# Reshaping a nanobody against a Clp protease subunit

The starting design was a 120-residue nanobody seated across helices and a loop of the ATP-dependent Clp protease proteolytic subunit from Alphaproteobacteria. None of the binders here was made or tested, so every structure and binding effect is a prediction.

Target: MTLYMKLGGREAIMQAMPHLKARLEQDPCFDVSSFLPEFEHSDDLTEFLIFLAGGAPIYDGKPVSDLLAPICTCNSIYERFVDHLVAVIFNGAPAPGDEADLRDLMDRLRPHVLARKPVARARDYSIQPEAVCI

Starting nanobody: QVQLQESGGGLVQAGGSLRLSCAASGSTDRILQSGWYRQAPGKEREFVAGILLDVVTNYADSVKGRFTISRDNDTVYLQMNSLKPEDTAVYYCAAYVPVARGSSRTITYWGQGTQVTVSS

Computed backbone of the complex, before any changes:
């Protein structure tokens, strides 16, 4: 049985998306402008999560690096994003091994996401509030 | 702008194994996802296995536990074990490439196919 089916299919993943958005909005480590388009102007993140859970054979949205790199700017932000994702996808009640499997997939995707960091032309001397990568 | 060449098909007895290869050439750095499909005579082409980057794999229920997809640079493999007569089909490699820079639309490139015949 796929994770997709265990979660309740497309409806369950779609219902999780507003909760994920809310968690990111309340986390000062995330910049709202970095993630808001993926919740308001695109279904690609939702379709990607459906694909990761085994609900679709193919993911044909934007490249996963383009999807996640604007949101996840460094290792610690990436790990915080995964923590938020796990919290909403499982609604606090993961089956044994399912959380570990999702975290393993995301960990293997990490280098593909973080290799596409936004390029700064010159050293940035401004300090961004709440956006400190430790 | 991507060319795909399958190889490794042939005739095998039930319970046997084959390893298909799909060599990609051309603009291969733009390939986001690759997969294998198959088409038996009189049937529609059906999904067999897919791989995103070299990380996320998916399989049709009919082949789970018997087939393994993998990727090494520009070559995608399908290891087929415990073959059954119902696996007899032409197997096609597919690659998914964005249509244009910044587009969420993709183009699918197909190989010419390789015949797999499983005799009982």
């Amino acid at each position: 049985m796929t994770l997709y089916m265990k979660l309740g299919g497309r409806e369950a993943i779609m219902q999780a998306m507003p909760h994920l958005k809310a968690r990111l909005e309340q986390d000062p480590c995330f910049d709202v402008s970095s993630f808001l388009p993926e919740f308001e102007h695109s279904d690609d993140l939702t379709e990607f999560l459906i694909f990761l859970a085994g609900g679709a054979p193919i993911y044909d949205g934007k490249p996963v690096s383009d999807l996640l790199a604007p949101i996840c700017t460094c290792n610690s932000i990436y790990e915080r994003f995964v923590d938020h994702l796990v919290a909403v996808i499982f609604n606090g009640a993961p089956a044994p091994g399912d959380e570990a499997d999702l975290r393993d997939l995301m960990d293997r995707l990490r280098p593909h996401v973080l290799a596409r960091k936004p390029v700064a032309r010159a050293r940035d001397y401004s300090i961004q509030p709440e956006a400190v990568c430790i | 702008q991507v060319q795909l060449q399958e190889s490794g098909g042939g005739l095998v007895q039930a319970g046997g194994s084959l390893r298909l290869s799909c060599a990609a050439s051309g603009s291969t750095d733009r390939i986001l996802q690759s997969g294998w499909y198959r088409q038996a005579p009189g049937k529609e082409r059906e999904f067999v296995a897919g791989i995103l980057l070299d990380v996320v794999t998916n399989y049709a229920d009919s082949v789970k536990g018997r087939f393994t997809i993998s990727r090494d640079n520009d070559t995608v493999y399908l290891q087929m074990n415990s073959l059954k007569p119902e696996d007899t089909a032409v197997y096609y490699c597919a690659a998914y490439v964005p249509v244009a820079r910044g587009s969420s639309r993709t183009i699918t490139y197909w190989g010419q196919g390789t015949q797999v015949t499983v005799s009982s």

Numbering runs sequentially along each chain and follows no antibody scheme. The binder's CDR2 loop covered the helices: its Leu52 and Val56 lay against target Phe51, Val55 met target Arg108 and Leu109, and Leu53 and Asp54 engaged target His112. Along the target loop, binder Phe47 rested on Pro57, Leu32 on Pro63, and Gln33 and Tyr96 on Ile58.

Each round made replacements in the parent, the best design up to that point.

## Round 1: Gln33Glu/Asn58Arg/Tyr96Arg

The Gln33Glu/Asn58Arg/Tyr96Arg change sharply decreased the binder's predicted affinity. In the parent, Gln33 and Asn58 hydrogen-bonded to the backbone of target Tyr59 and Ala56, respectively, while Tyr96 leaned on target Ile58. With all three charged, the variant could not be placed reliably, and no single replacement could be blamed.

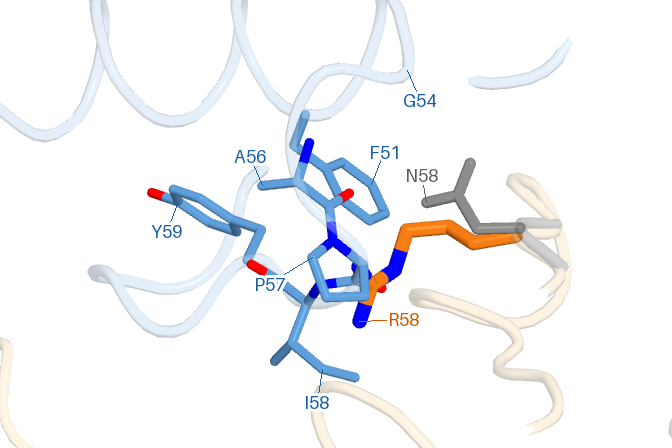
Asn58Arg laid onto the parent's pose, with the old side chain gray, the new one orange and target residues including Phe51, Ala56 and Pro57 blue. In every panel, a dashed line is a polar contact in that particular model; a bond that most other predictions lack is treated as absent in the text.

## Round 2: Tyr96Ser

Predicted binding after Tyr96Ser was far worse than the parent's. No trustworthy pose emerged, but serine is probably too short to cover the hydrophobic side chain of target Ile58 as the tyrosine ring had.

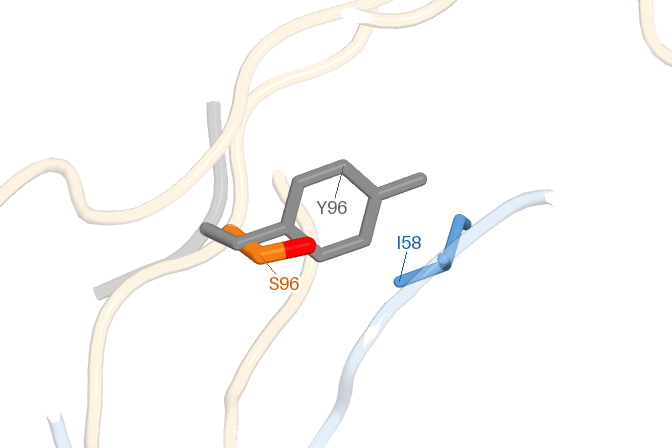
Tyr96Ser beside target Ile58.

## Round 3: Asn58Lys/Tyr96Arg

Between Asn58Lys/Tyr96Arg and the parent, the computed advantage went heavily to the parent. Long, positive side chains replaced the amide bonded to target Ala56 and the ring on target Ile58. The variant's position was too uncertain to show what either did.

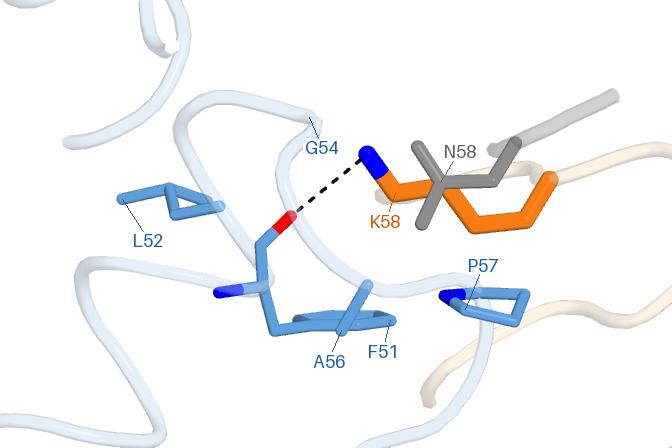
Asn58Lys with target Phe51, Leu52, Gly54, Ala56 and Pro57.

## Round 4: Gln33Glu

The outcome of Gln33Glu was a large loss of predicted binding. Glutamate is nearly the same shape as glutamine, but it is charged and lacks the amide's hydrogen-bond donor. That may have broken the link from CDR1 to the backbone of target Tyr59, though there was no dependable pose to confirm it.

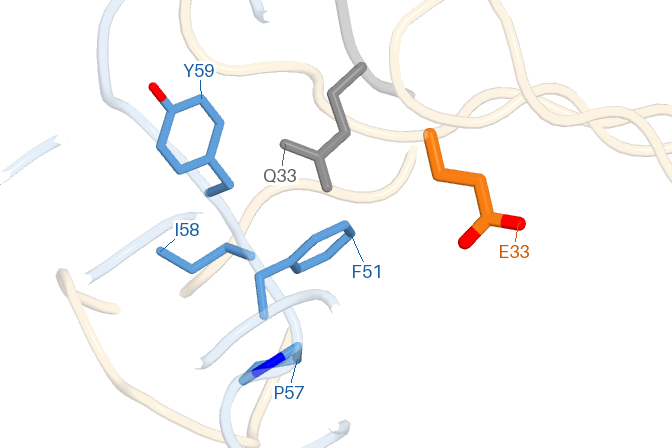
Gln33Glu near target Phe51, Pro57, Ile58 and Tyr59.

## Round 5: Leu53Met/Asn58Phe/Thr106Tyr

Together, Leu53Met/Asn58Phe/Thr106Tyr greatly lowered the modelled affinity. The parent's Leu53 had rested on target His112, Asn58 had bonded to target Ala56, and Thr106 had only grazed target Asp60. A phenylalanine side chain cannot keep that hydrogen bond, but with several replacements and no settled pose, the cause stayed open.

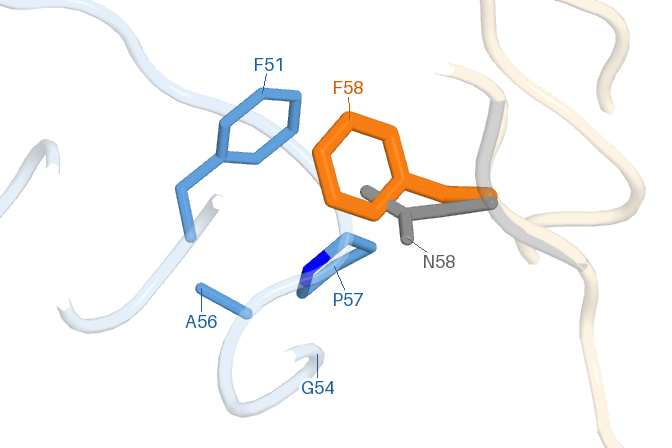
Asn58Phe laid onto the parent's pose, near target Phe51, Gly54, Ala56 and Pro57.

## Round 6: Val56Ile

With Val56Ile, computed binding was worse than the parent's. The larger side chain kept valine's contacts with target Phe51 and Leu52 and also reached Phe48 and Leu109, while binder Leu52 picked up target Val64. However, binder Asp54 lost its hydrogen bond to target His112, which may have outweighed the added packing.

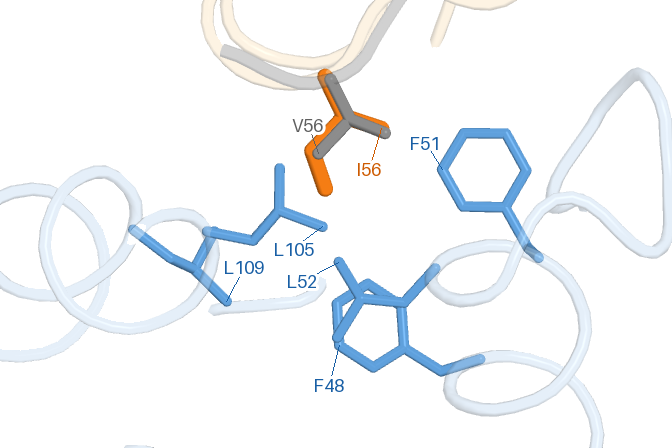
Val56Ile among target Phe48, Phe51, Leu52, Leu105 and Leu109.

## Round 7: Asn58Arg/Thr106Arg

Against the parent, Asn58Arg/Thr106Arg had the advantage in predicted binding. In CDR2, Arg58 traded the bond to target Ala56 for hydrogen bonds to the backbone of target Phe51 and Leu52, and lay against Phe51, Gly54 and Pro57. Arginine suits such a helix end, where backbone carbonyls are often exposed.

In CDR3, Arg106 turned a glancing contact with target Asp60 into real packing and bonded to the backbone of target Tyr59. Binder Gly102 and Ser104 also gained contacts, with target Asp66 and Gly61. Either arginine could have driven the gain, and both were carried forward.

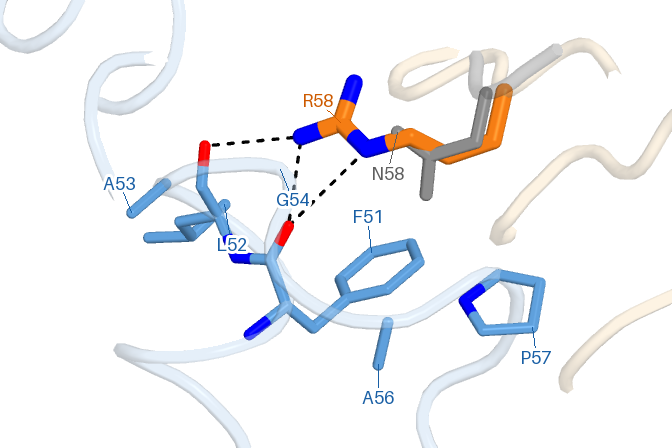
Asn58Arg with target Phe51, Leu52, Gly54, Ala56 and Pro57.

## Round 8: Ser104Asp

Ser104Asp resulted in a loss of modelled binding. The serine had nestled against target Gly61, whereas aspartate put a negative charge close to target Asp44. Repulsion probably contributed, and a new hydrogen bond from binder Gln33 to the backbone of target Pro57 did not compensate.

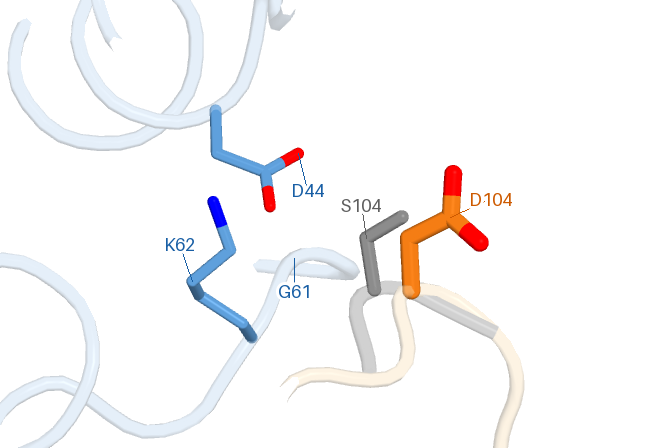
Ser104Asp near target Asp44, Gly61 and Lys62.

## Round 9: Arg58Trp/Pro98Phe/Gly102Asn

The Arg58Trp/Pro98Phe/Gly102Asn replacements steeply reduced the expected affinity. They removed the arginine bonded to target Phe51 and Leu52, the proline resting on target Pro63, and the glycine whose backbone bonded to target Asp66. Proline and glycine may also have shaped CDR3, but no reliable pose was available to separate these effects.

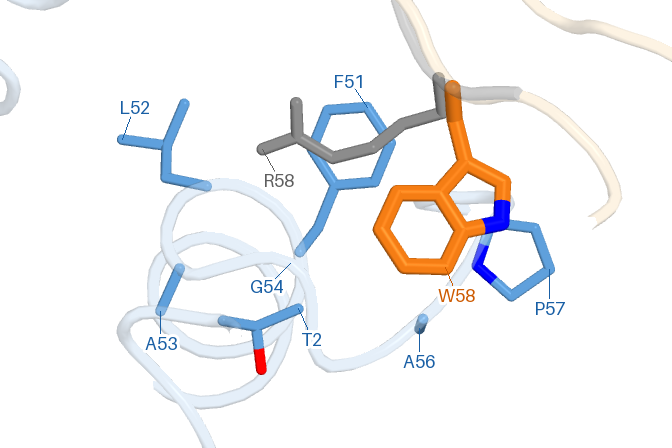
Arg58Trp with target residues including Phe51, Leu52 and Pro57.

## Round 10: Tyr96Ile

Binding after Tyr96Ile was predicted to be far worse than the parent's, and the variant had no convincing placement. Since serine had also fared badly, hydrophobicity alone seemed insufficient here. Covering target Ile58 may take a longer side chain.

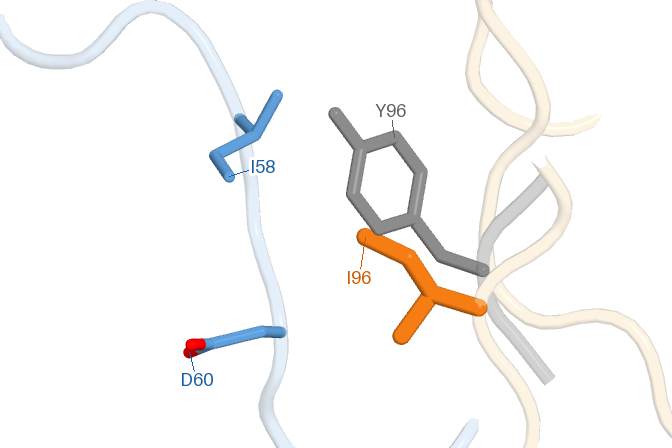
Tyr96Ile beside target Ile58 and Asp60.

## Round 11: Ser104Asn

Ser104Asn versus the parent came out in the parent's favor for computed binding. Asparagine sat against target Gly61 just as serine had, so the contacts did not explain the loss. Because asparagine is neutral, charge may not have been aspartate's only problem at this position.

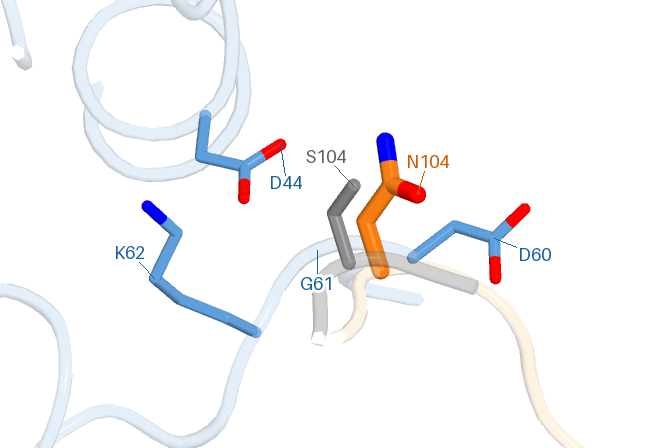
Ser104Asn near target Asp44, Asp60, Gly61 and Lys62.

## Round 12: Leu32Asn/Val56Ile/Ile107Val

The outcome of Leu32Asn/Val56Ile/Ile107Val was a gain in predicted binding. Binder Asn32 kept leucine's contact with target Pro63, Ile56 added target Leu109 to Phe51, and position 107 had no lasting target contact before or after. Elsewhere, binder Leu52 met target Tyr59, and binder Ser104 hydrogen-bonded to target Asp44.

Val56Ile alone had hurt the starting design, so either its effect depended on its surroundings or the other replacements outweighed it. All three entered the new parent.

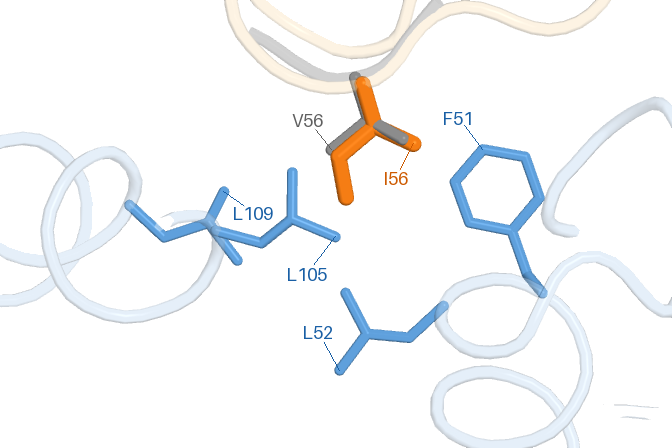
Val56Ile among target Phe51, Leu52, Leu105 and Leu109.

## Round 13: Thr108Val

Within the binder, Thr108Val increased the computed affinity. Neither residue at this CDR3 position touched the target consistently, so swapping a hydroxyl for a methyl presumably acted indirectly, perhaps through loop shape. Binder Phe47 gained contact with target Ile58, and Val55 with target His112, while binder Leu52 and Ser104 left target Val64 and Gly61. The replacement was kept.

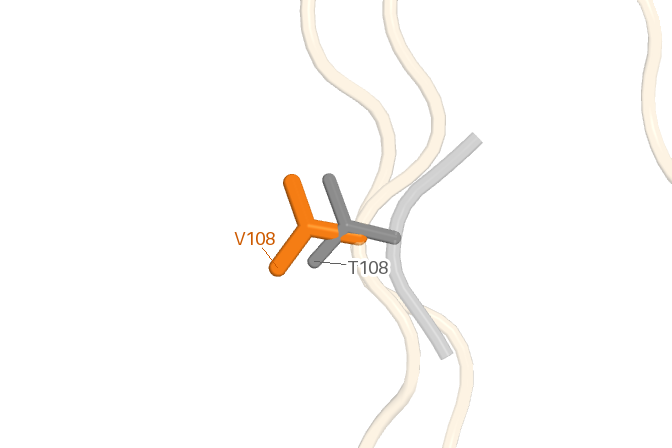
Thr108Val, with no target residue close enough to be drawn.

## Round 14: Ile56Val/Arg58Gln/Tyr96Arg

Modelled binding after Ile56Val/Arg58Gln/Tyr96Arg fell far below the parent's. Binder Val56 touched target Phe51 and Leu52 but lacked isoleucine's reach to Leu105 and Leu109. Gln58 kept the hydrogen bond to the backbone of target Phe51 and lost the one to Leu52. Arg96 stayed on target Ile58 and added a salt bridge to Asp60.

Binder Asn32, Phe47 and Val55 also lost packing, on target Pro63, Ile58 and His112 respectively. These scattered losses apparently outweighed the new salt bridge.

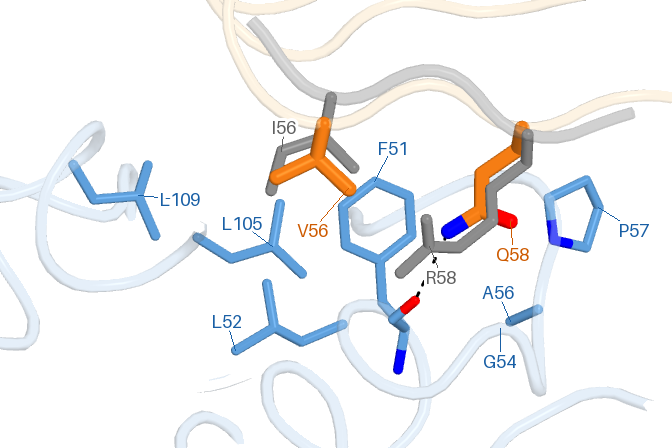
Arg58Gln and Ile56Val with target Phe51, Leu52, Pro57, Leu105 and Leu109.

## Round 15: Asp54Phe

Compared with Asp54Phe, the parent held a large advantage in predicted binding. Binder Asp54 had hydrogen-bonded to target His112, a role that a bulky, nonpolar ring cannot fill. The variant's pose was unresolved, but the result fitted round 6, where losing the same bond accompanied a decline.

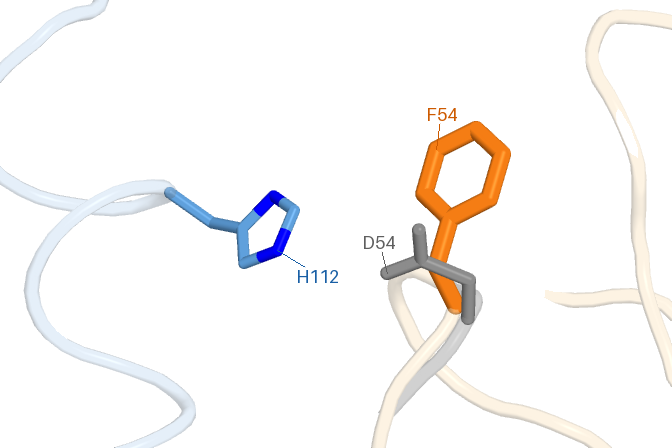
Asp54Phe beside target His112.

## Round 16: Ser104Thr/Arg106His

Ser104Thr/Arg106His brought a loss of expected binding. Binder Thr104 only brushed target Asp44, Asp60 and Lys62, without serine's hydrogen bond to Asp44. His106 lay against target Asp60 and bonded to its backbone, but gave up arginine's salt bridge there and its bond to target Tyr59. Histidine is shorter and usually neutral, which fits that retreat, although either replacement could have caused the loss.

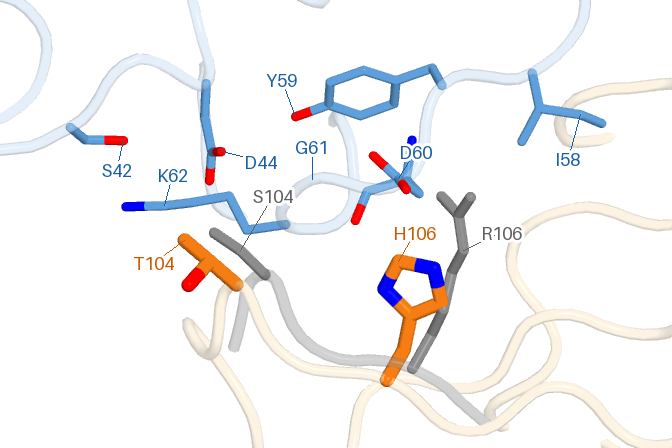
Arg106His and Ser104Thr near target Asp44, Tyr59, Asp60, Gly61 and Lys62.

## Round 17: Ile56Val/Tyr96Arg/Val107Ile

The Ile56Val/Tyr96Arg/Val107Ile change left predicted affinity about the same, and the parent was retained. Binder Val56 kept only target Phe51, and position 107 still made no steady contact. Arg96 again covered target Ile58 and paired with Asp60, perhaps offsetting the hydrogen bonds lost from binder Ser104 and Arg106 to target Asp44 and Tyr59.

This variant differed from that of round 14 only in having Arg58 and Ile107. Its much better showing pointed to Arg58, the one that touched the target, without ruling out position 107.

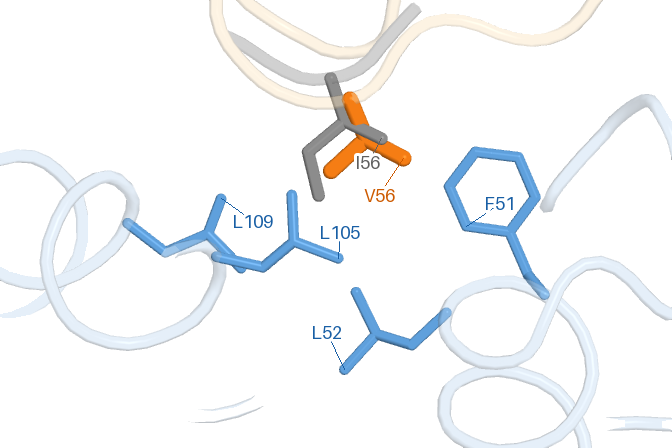
Ile56Val among target Phe51, Leu52, Leu105 and Leu109.

## The final design: Leu32Asn/Val56Ile/Asn58Arg/Thr106Arg/Ile107Val/Thr108Val

The best design was the one from round 13, which also carried the replacements from rounds 7 and 12. It was predicted to bind far better than the starting nanobody, and its interface was modelled with confidence.

Final nanobody: QVQLQESGGGLVQAGGSLRLSCAASGSTDRINQSGWYRQAPGKEREFVAGILLDVITRYADSVKGRFTISRDNDTVYLQMNSLKPEDTAVYYCAAYVPVARGSSRRVVYWGQGTQVTVSS

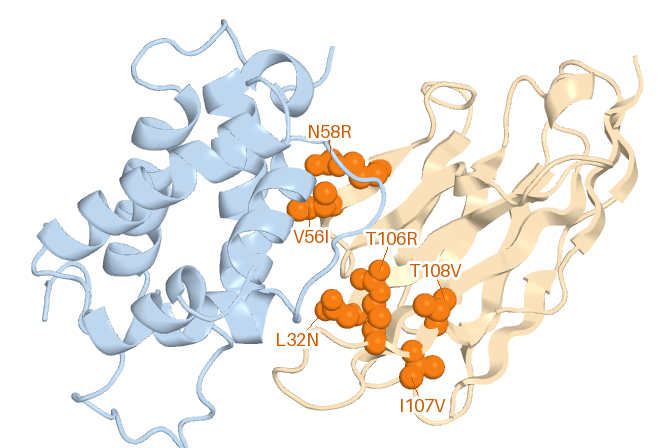
The final complex, with the target pale blue, the binder pale orange and side chains that differ from the start as orange spheres.

## What this target wants from a binder

On the helices, the predictions favored hydrophobic packing flanked by hydrogen bonds. Binder Leu52, Val55 and Ile56 together covered target Phe51, Leu105 and Leu109, although isoleucine at 56 was part of a gain only in combination. Beside them, the preferred residues were aspartate at 54 for target His112 and arginine at 58 for the backbone of target Phe51 and Leu52.

Along the target loop, they favored reach and hydrogen-bond donors: glutamine at binder position 33 for target Tyr59, arginine at 106 for target Tyr59 and Asp60, and a long side chain at 96 over target Ile58. Tyrosine served there, and arginine was tolerated in one combination. Small, neutral serine did best at 104, near target Asp44, and valine at 108 helped without a steady contact.

The predictions argued against negative charge at binder positions 33 and 104, anything larger than serine at 104, shorter side chains at 96, and a bulky nonpolar ring at 54. Aromatic residues at 58 also fared badly, though they were only tried alongside other replacements.